# A nanobody against a putative ester cyclase from Hansschlegelia

The surface covered by this nanobody spanned helices, strands and loops of its target, a putative ester cyclase from Hansschlegelia. It mixed acidic and basic side chains with aromatic and aliphatic ones. Structures and outcomes alike came from prediction, so every effect on binding is a plausible guess and none was measured.

Target sequence: MTRDELEALYRRYIACLNERRLDEAESFYWDELLYNGERMSRAEWRARAIEDSFAAMPDLQWSVEKLVIEEDFVAARLRDTATLTREWQGLRPTGRRAAFGENVFYRFRDGRIDEVWSIADVVALASPDPA

Starting nanobody: EVQLVESGGGLVQPGGSLRLSCAASGYTSSISRMGWYRQAPGKGREFVAAISYSGYTNYADSVKGRFTISRDNSKNTVYLQMNSLRAEDTAVYYCAAKFGFFGYIEYWGQGTQVTVSS

Backbone model:
């Protein structure tokens, strides 16, 4: 797959997420993947990583700020915006829209993702608790 | 705020068995991977076994075939069945749980002693 083809594929994937076309978004993955070193099914990734996030942050959006593509790898710097509306991942909601950075590496195999490394600065979604 | 509490450690003869448990409490809905590490006196902490939310397991070579990890997601509890115990299995066993998909947070228990001695 050429660099230009992989970039277009990745930007389409982000568009699917932003537009909540989740059946199409999951088709970018093999039926099994590694996510931050954890083996999981595509169905678990969709339910626990994506759908749960949208339930907690209905307005979650991703913007691609930087993209580096080498061979079968895509490295993306993303700007995420969201409003946390319920307790999620140990964070208490503020009700205010936040923006935060996310760094993600993807390994593609035959045009589909089979490994993801992700770090996102999600503490921006919650106010620091007063001591 | 997640707390991990290990139990089931103790003294056992070589060839014996122990079953370790680790219960997570607090905000547990985002716990994904759970696992066990161990640290023998004078040594570094080493990986023992891990299990994903969907049940995929991973084992250190030194324990394959002797140890079995399992979990009960309804109780947020992970178990380590240790069979055919050897002196080299003597260590403090720590439970670990990975929390969240978009951020990396890992919680650790305080540990439970396992001693294999004749």
């Amino acid at each position: 797959m050429t660099r230009d083809e992989l970039e277009a594929l990745y930007r389409r994937y982000i568009a699917c997420l932003n537009e909540r076309r989740l059946d199409e978004a999951e088709s970018f993955y093999w039926d099994e993947l590694l996510y931050n070193g954890e083996r999981m099914s595509r169905a678990e990734w969709r339910a626990r990583a994506i759908e749960d996030s949208f339930a907690a942050m209905p307005d979650l959006q991703w913007s691609v700020e930087k993209l580096v593509i080498e061979e079968d790898f895509v490295a993306a710097r993303l700007r995420d915006t969201a409003t946390l509306t319920r307790e999620w991942q140990g964070l208490r909601p503020t009700g205010r829209r936040a923006a935060f950075g996310e760094n993600v590496f993807y390994r593609f195999r035959d045009g589909r993702i089979d490994e993801v490394w992700s770090i996102a600065d999600v503490v921006a979604l919650a106010s620091p608790d007063p001591a | 705020e997640v707390q991990l509490v290990e139990s089931g450690g103790g003294l056992v003869q070589p060839g014996g068995s122990l079953r370790l448990s680790c219960a997570a409490s607090g905000y547990t809905s985002s716990i994904s991977r759970m696992g066990w590490y161990r640290q023998a006196p004078g040594k570094g902490r080493e990986f023992v076994a891990a299990i994903s939310y969907s049940g995929y397991t991973n084992y250190a070579d030194s324990v394959k075939g002797r140890f079995t990890i399992s979990r009960d997601n309804s109780k947020n509890t992970v178990y380590l069945q240790m069979n055919s115990l050897r002196a080299e299995d003597t260590a403090v066993y720590y439970c670990a749980a990975k929390f969240g998909f978009f951020g990396y947070i890992e919680y650790w228990g305080q540990g439970t002693q396992v001693t294999v001695s004749s």

Numbering runs sequentially along each chain, not by an antibody scheme. Each mutant was made from the best design so far, called the current lead.

## 1. Phe101 to Glu

The starting nanobody had no reliable pose, so its CDR3 residue Phe101 had no assignable partners. With Glu in its place, the target was predicted to be engaged less well, and the swap was dropped. The mutant could not be placed reliably either, leaving no contacts to explain the loss.

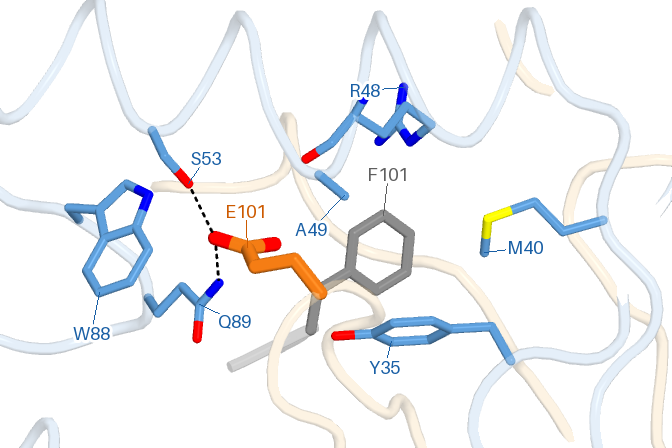
Phe101 to Glu near the target's Tyr35, Met40 and Arg48, with the old side chain gray, the new one orange and target residues blue. In every panel, a dashed line is a polar contact in that particular model; only those that persist from model to model count as bonds in the text.

## 2. Gly103 to Thr

Gly103, also in CDR3, likewise had no known partners. Taken on its own, the swap to Thr appeared to favor binding in the model, and this mutant became the current lead. A pose emerged, with Thr103 just grazing the target's Gln89 and Val122. Such light contact explains little, but replacing flexible glycine with a branched residue may have steadied the loop.

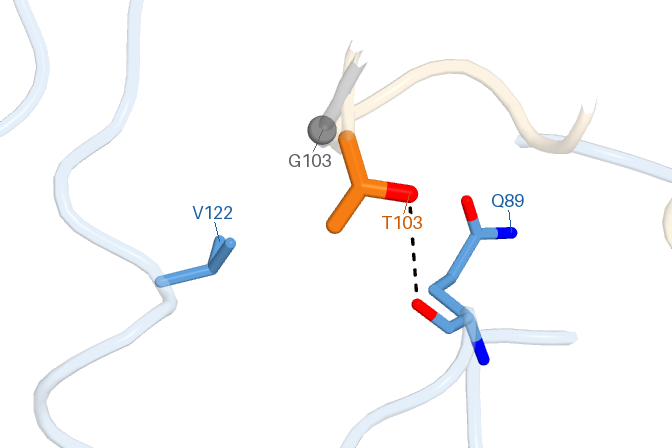
Gly103 to Thr beside the target's Gln89 and Val122, with the old binder laid onto the new pose.

## 3. Ser54 to Glu

In CDR2, Ser54 hydrogen-bonded to the target's Glu44 and to the backbone of its Ser41. The predicted interaction of the Glu mutant gained greatly in strength, making it the current lead.

Glu54 kept the bond to the target's Ser41 backbone, added one to that serine's side chain, and lay against both Ser41 and Glu44. The binder's Arg33 and Tyr53 also gained hydrogen bonds, to the target's Gly37 and Glu38 respectively. Better anchoring probably outweighed the cost of bringing two negative charges together.

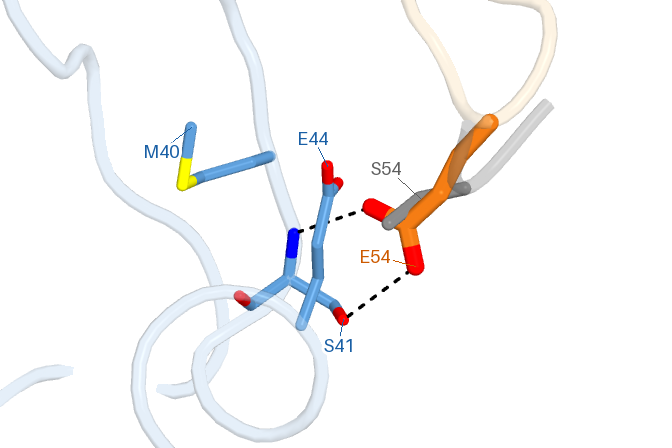
Ser54 to Glu beside the target's Met40, Ser41 and Glu44.

## 4. Tyr56 to Trp, Lys98 to Gln and Thr103 to Gln

Tyr56 in CDR2 hydrogen-bonded to the target's Glu32 and rested on its Arg39. In CDR3, Lys98 brushed the target's Asn36 and Glu38, and Thr103 its Asn36, Gln89, Ser118 and Val122. The binder with all three swaps was a much weaker predicted hit than the current lead.

Trp56 kept only the target's Arg39, Gln98 had no lasting partner, and Gln103 leaned on the target's Val122. The binder's Arg33 and Tyr104 each lost a hydrogen bond too. The thinner polar network may explain the drop, though no single swap could be blamed.

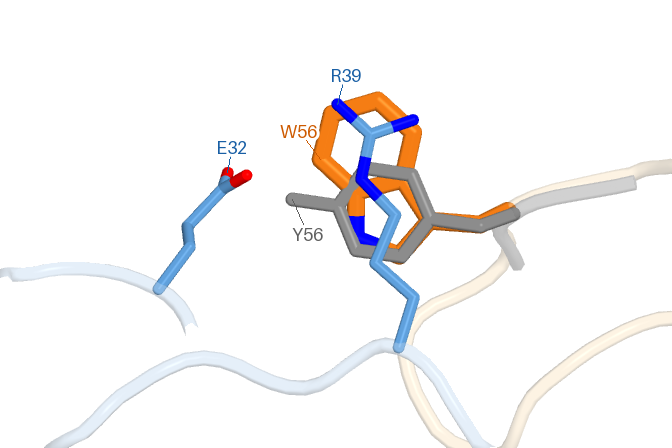
Tyr56 to Trp beside the target's Glu32 and Arg39.

## 5. Tyr27 to Phe

Consider Tyr27 to Phe, in CDR1. The tyrosine lay along the target's loop from Glu87 to Gly90 and hydrogen-bonded to the Gln89 backbone. The swap hurt predicted binding badly and was set aside.

Phe27 held no steady contact. The binder's Ser29 moved from the target's Arg48 to its Gln89, and the binder's Arg33 lost two hydrogen bonds. In this pose, the missing hydroxyl had probably tethered the ring to the loop.

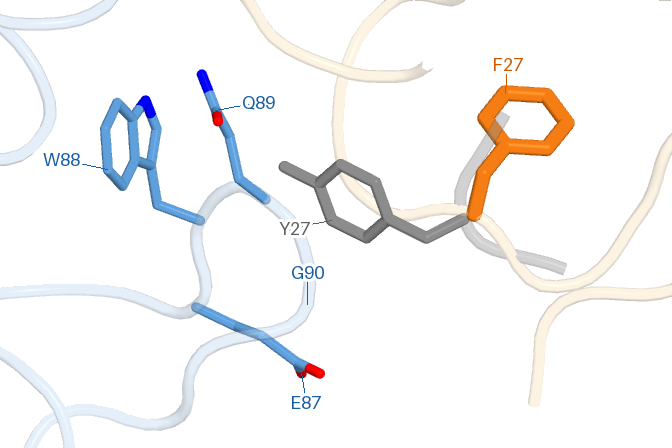
Tyr27 to Phe beside the target's Glu87, Trp88, Gln89 and Gly90.

## 6. Tyr27 to Trp, Gly100 to His and Phe101 to Trp

Tyr27 held that same loop, while Gly100 in CDR3 only skimmed the target's Gln89. Phe101 nestled among the target's Tyr35, Met40, Arg48 and Ala49, its backbone bonded to Gln89. Built from the current lead, this mutant was predicted to be much the weaker binder. It had no dependable pose. Three enlarged side chains may have crowded the interface, but their effects could not be separated.

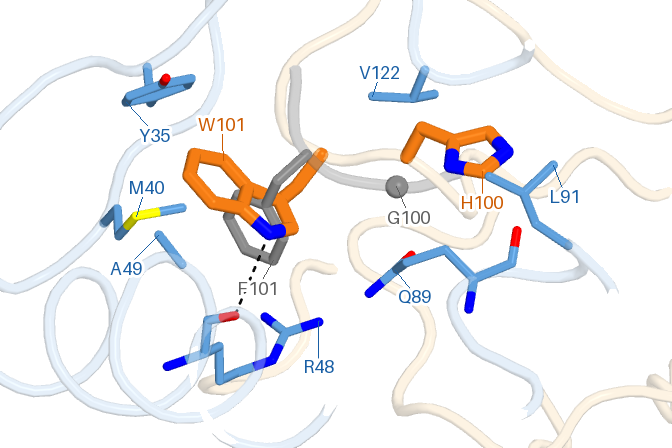
Phe101 to Trp and Gly100 to His near the target's Tyr35, Met40, Arg48 and Gln89.

## 7. Tyr56 to Arg

Tyr56 contacted the target's Glu32 and Arg39. With Arg in its place, the target was engaged less well in the model, so the current lead stayed.

Arg56 formed a salt bridge with the target's Glu32 and still lay against its Arg39, and the binder's Lys98 gained a hydrogen bond. However, the binder's Arg33, Ser52 and Tyr53 lost contacts with the target's Gly37 and Glu38. Those losses apparently outweighed an attractive charge pair.

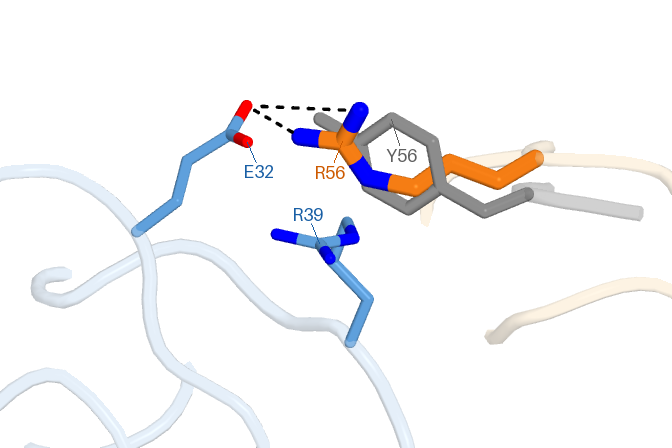
Tyr56 to Arg beside the target's Glu32 and Arg39.

## 8. Ser30 to Arg, Arg33 to Gln and Tyr53 to His

In CDR1, Ser30 touched the target's Gln89, and Arg33 bonded to its Gly37 and Glu38. Tyr53 in CDR2 bonded to the target's Glu38 and lay against its Glu44 and Arg48. Taken together, the swaps appeared to disfavor binding strongly in the model.

The pose shifted. Arg30 reached the target's Gln89 backbone and Gly90, Gln33 held its Glu38, and His53 had no steady partner. The binder's Glu54 gained a salt bridge to the target's Arg48, but Tyr27 let go of the target's Glu87 and Gln89, which may have cost more.

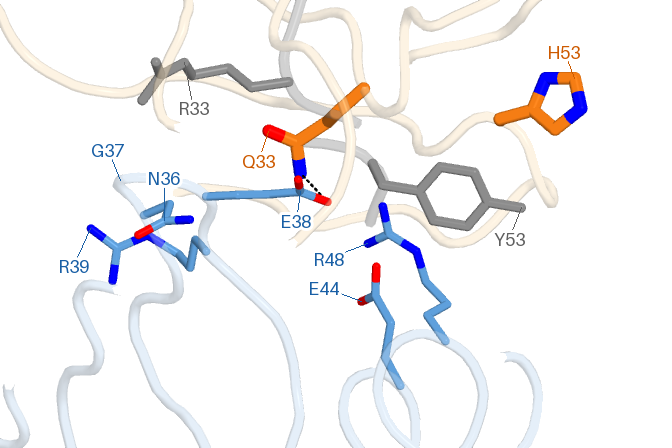
Arg33 to Gln and Tyr53 to His near the target's Gly37, Glu38, Glu44 and Arg48.

## 9. Ser52 to Arg, Phe99 to Pro and Tyr104 to Val

Ser52 in CDR2 sat against the target's Glu38. In CDR3, Phe99 rested on the target's Gln89, and Tyr104 touched its Ile119 and bonded to its Asn36. The mutant's predicted interaction lost a great deal of strength, and no trustworthy pose remained. Losing two aromatic rings, constraining the loop with proline or crowding position 52 could each have contributed.

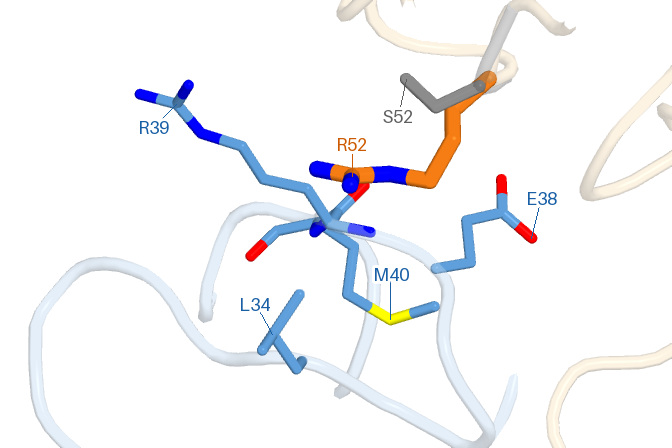
Ser52 to Arg near the target's Glu38, Arg39 and Met40, with the mutant laid onto the earlier pose.

## 10. Phe102 to Arg

The ring of Phe102, in CDR3, lay against the target's Ala49 and Trp88, while its backbone bonded to the target's Tyr35 and Ala120. The binder with Arg here was a far weaker predicted hit and could not be placed with confidence. A charged side chain was probably ill suited to those nonpolar neighbors.

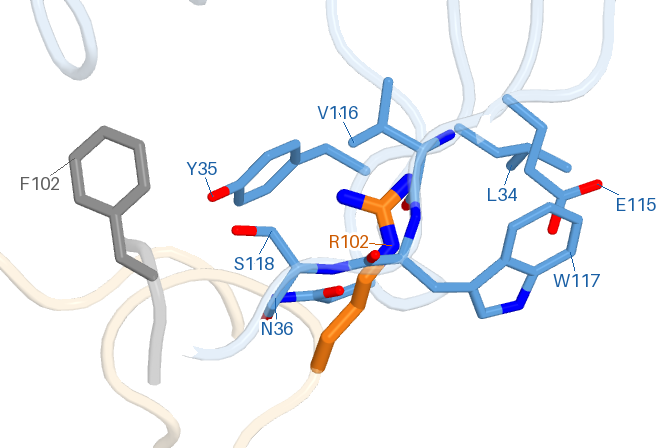
Phe102 to Arg near the target's Tyr35, Asn36 and Trp117, with the mutant laid onto the earlier pose.

## 11. Tyr56 to Glu, Phe99 to Ser and Phe101 to Val

These swaps replaced Tyr56, beside the target's Glu32 and Arg39; Phe99, on its Gln89; and Phe101, among its Tyr35, Met40, Arg48 and Ala49. Together they hurt predicted binding severely, leaving no reliable pose. Lost aromatic surface was a plausible cause, as was repulsion between Glu56 and the target's Glu32.

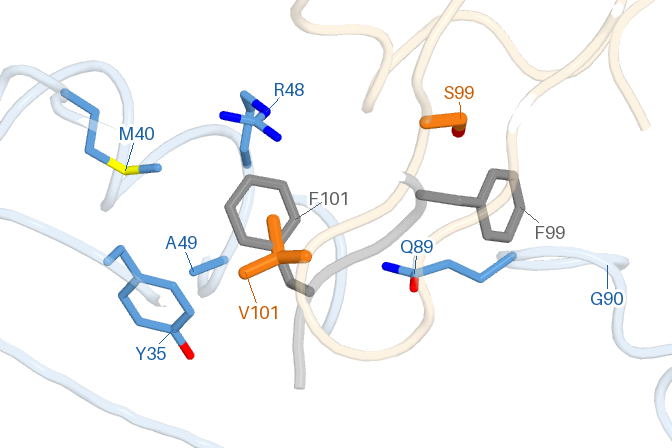
Phe101 to Val and Phe99 to Ser near the target's Tyr35, Met40, Arg48 and Gln89.

## 12. Ser30 to Lys

Ser30 sat against the target's Gln89. The Lys mutant, built from the current lead, was expected to bind much more weakly.

Lys30 found no steady partner, and the pose shifted. The binder's Arg33 gained a salt bridge with the target's Glu38, but Tyr27 again lost the target's Glu87 and Gln89. Together with mutant 8, this suggested that a long, positive side chain at position 30 dislodged CDR1.

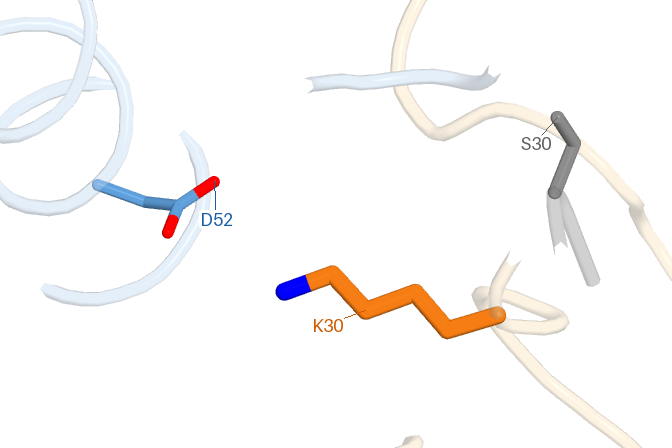
Ser30 to Lys near the target's Asp52, with the old binder laid onto the new pose.

## 13. Tyr27 to Phe, Tyr56 to Arg and Gly100 to Ile

Tyr27 lined the target's Glu87 to Gly90 loop, Tyr56 met its Glu32 and Arg39, and Gly100 scarcely reached its Gln89. With these three swaps in place, the target was predicted to be engaged better, and all three passed into the current lead.

In a shifted pose, Phe27 touched the target's Gly90 and Arg56 its Arg39. Ile100 lay against the target's Tyr35 and Glu38, with a backbone bond to its Asn36. The binder's Thr28 and Ser29 now gripped the target's Glu87, although Ser29, Ser32 and Arg33 each gave up an earlier bond.

Phe27 and Arg56 had each been unfavorable alone, so context mattered. Ile100 may have supplied packing that suited the new pose, but it was never tested separately.

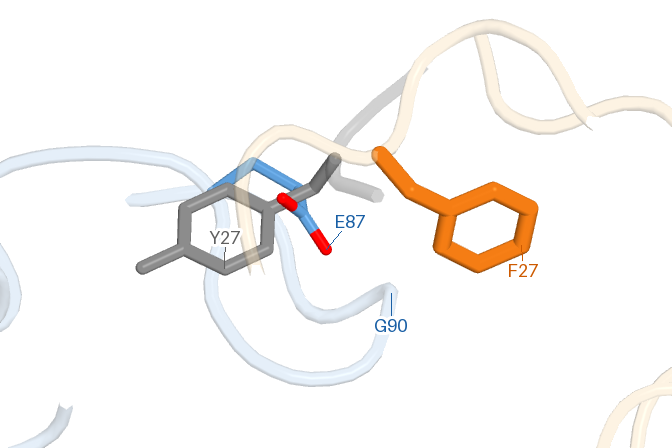
Tyr27 to Phe beside the target's Glu87 and Gly90, with the old binder laid onto the new pose.

## 14. Ser52 to Asp, Tyr53 to Phe and Tyr104 to Phe

Ser52 and Tyr104 now only brushed the target's Glu38 and Ile119, respectively. Tyr53 lay against the target's Glu44 and Arg48 and hydrogen-bonded to the latter. As a group, the swaps appeared to disfavor binding in the model and were discarded.

Asp52 had no lasting contact, and Phe53 kept only its packing against the target's Arg48. Phe104 settled against the target's Asn36, Trp117 and Ile119, but the binder's Glu54 lost both bonds to the target's Ser41. The extra packing probably failed to repay a loosened CDR2.

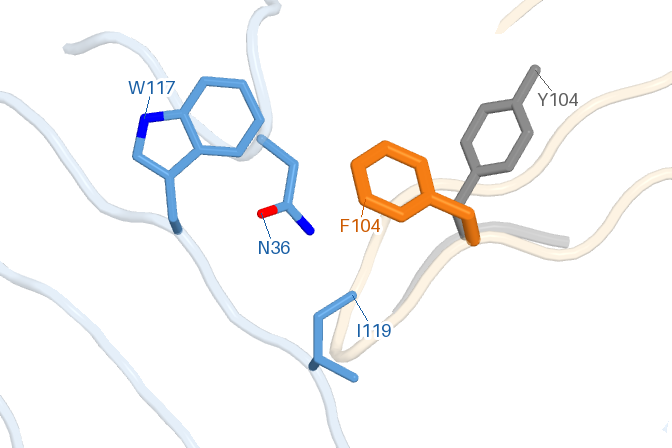
Tyr104 to Phe beside the target's Asn36, Trp117 and Ile119.

## 15. Phe101 to Asp

Phe101 still sat among the target's Tyr35, Met40, Arg48 and Ala49. The Asp mutant's computed interaction lost much of the current lead's strength, and its pose became uncertain. Along with the Glu result, this suggested that the site preferred a hydrophobic ring to an acid, despite the nearby arginine.

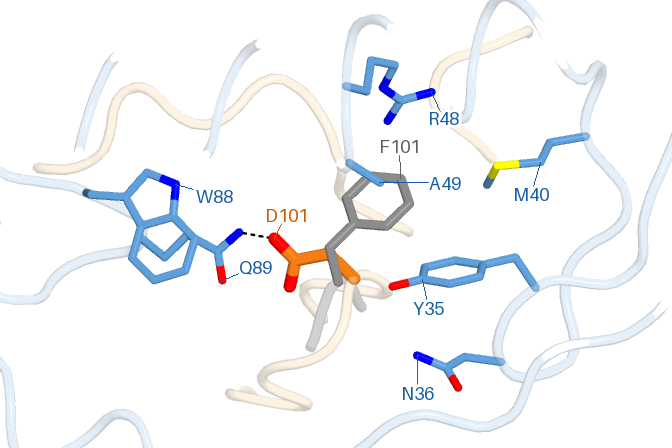
Phe101 to Asp near the target's Tyr35, Met40, Arg48 and Ala49.

## 16. Ile105 to Phe

Ile105 in CDR3 rested against the target's Leu91. The binder with Phe here was a much weaker predicted hit than the current lead.

Phe105 made no steady contact, and the pose moved. The binder's Lys98 gained a salt bridge to the target's Glu38 as Arg33 lost its own, while Phe27 and Ser29 slipped off the target's Gly90 and Trp88. The rigid ring was probably the wrong shape for this spot.

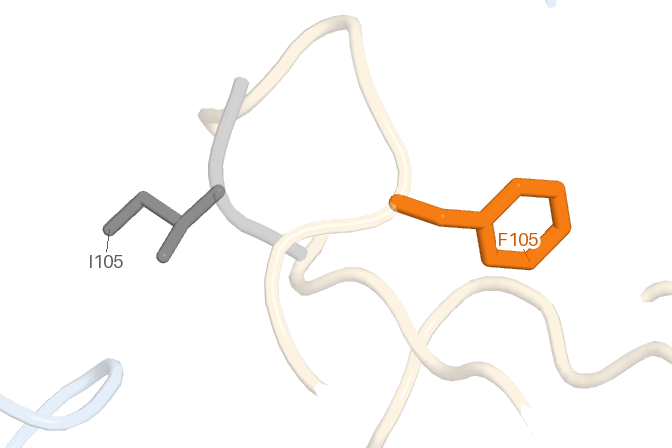
Ile105 to Phe, with the old binder laid onto the new pose and no target residue close enough to draw.

## 17. Thr28 to Glu

Consider Thr28 to Glu, in CDR1, where the threonine's backbone bonded to the target's Glu87. The swap left predicted binding about the same and was not kept. Glu28 preserved the bond while bringing a like charge near that target residue. A contact made through the backbone probably depended little on the side chain.

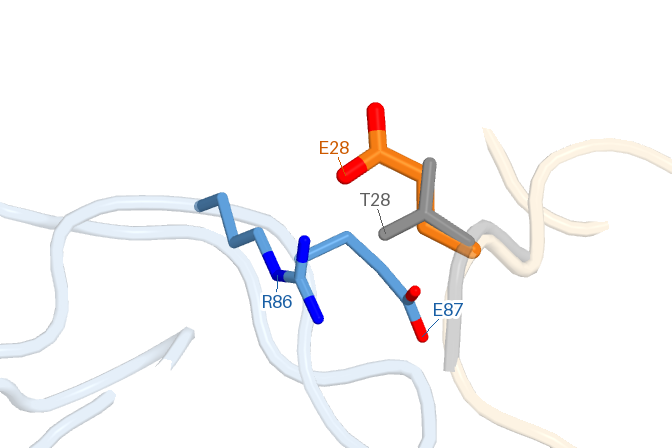
Thr28 to Glu beside the target's Arg86 and Glu87.

## What this target wants from a binder

The best design was mutant 13, carrying Tyr27 to Phe, Ser54 to Glu, Tyr56 to Arg, Gly100 to Ile and Gly103 to Thr. It was predicted to bind far better than the start, though its interface was modelled with only moderate confidence.

Final nanobody: EVQLVESGGGLVQPGGSLRLSCAASGFTSSISRMGWYRQAPGKGREFVAAISYEGRTNYADSVKGRFTISRDNSKNTVYLQMNSLRAEDTAVYYCAAKFIFFTYIEYWGQGTQVTVSS

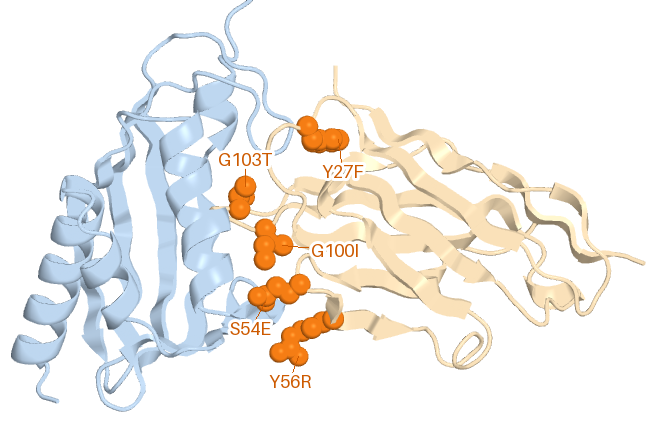
The final complex, with the target pale blue, the binder pale orange and side chains that differ from the start as orange spheres.

The predictions favored a hydrophobic CDR3 at the core. Phe101 lay among the target's Tyr35, Met40, Arg48 and Ala49. Phe102 met the target's Trp62, Trp88, Glu102 and Ala120, with backbone bonds to its strand from Ser118 to Ala120. Around them, the model preferred Thr over Gly at 103 and Ile over Phe at 105, with Ile100 supported only in combination.

Polar contacts held the edges. The binder's Glu54 bonded to the target's Ser41, Tyr53 and Ser30 to its Arg48, Arg33 to its Glu38, and Thr28 and Ser29 to its Glu87. Position 28 tolerated an acid, while Phe27 and Arg56 were favored only together with Ile100.

The predictions argued against acids at binder position 101, Arg at 102, long positive side chains at 30 and a ring at 105. They also disfavored gaining a salt bridge at the expense of the binder's hold on the target's Gly37 and Glu38 or its Glu87 to Gly90 loop.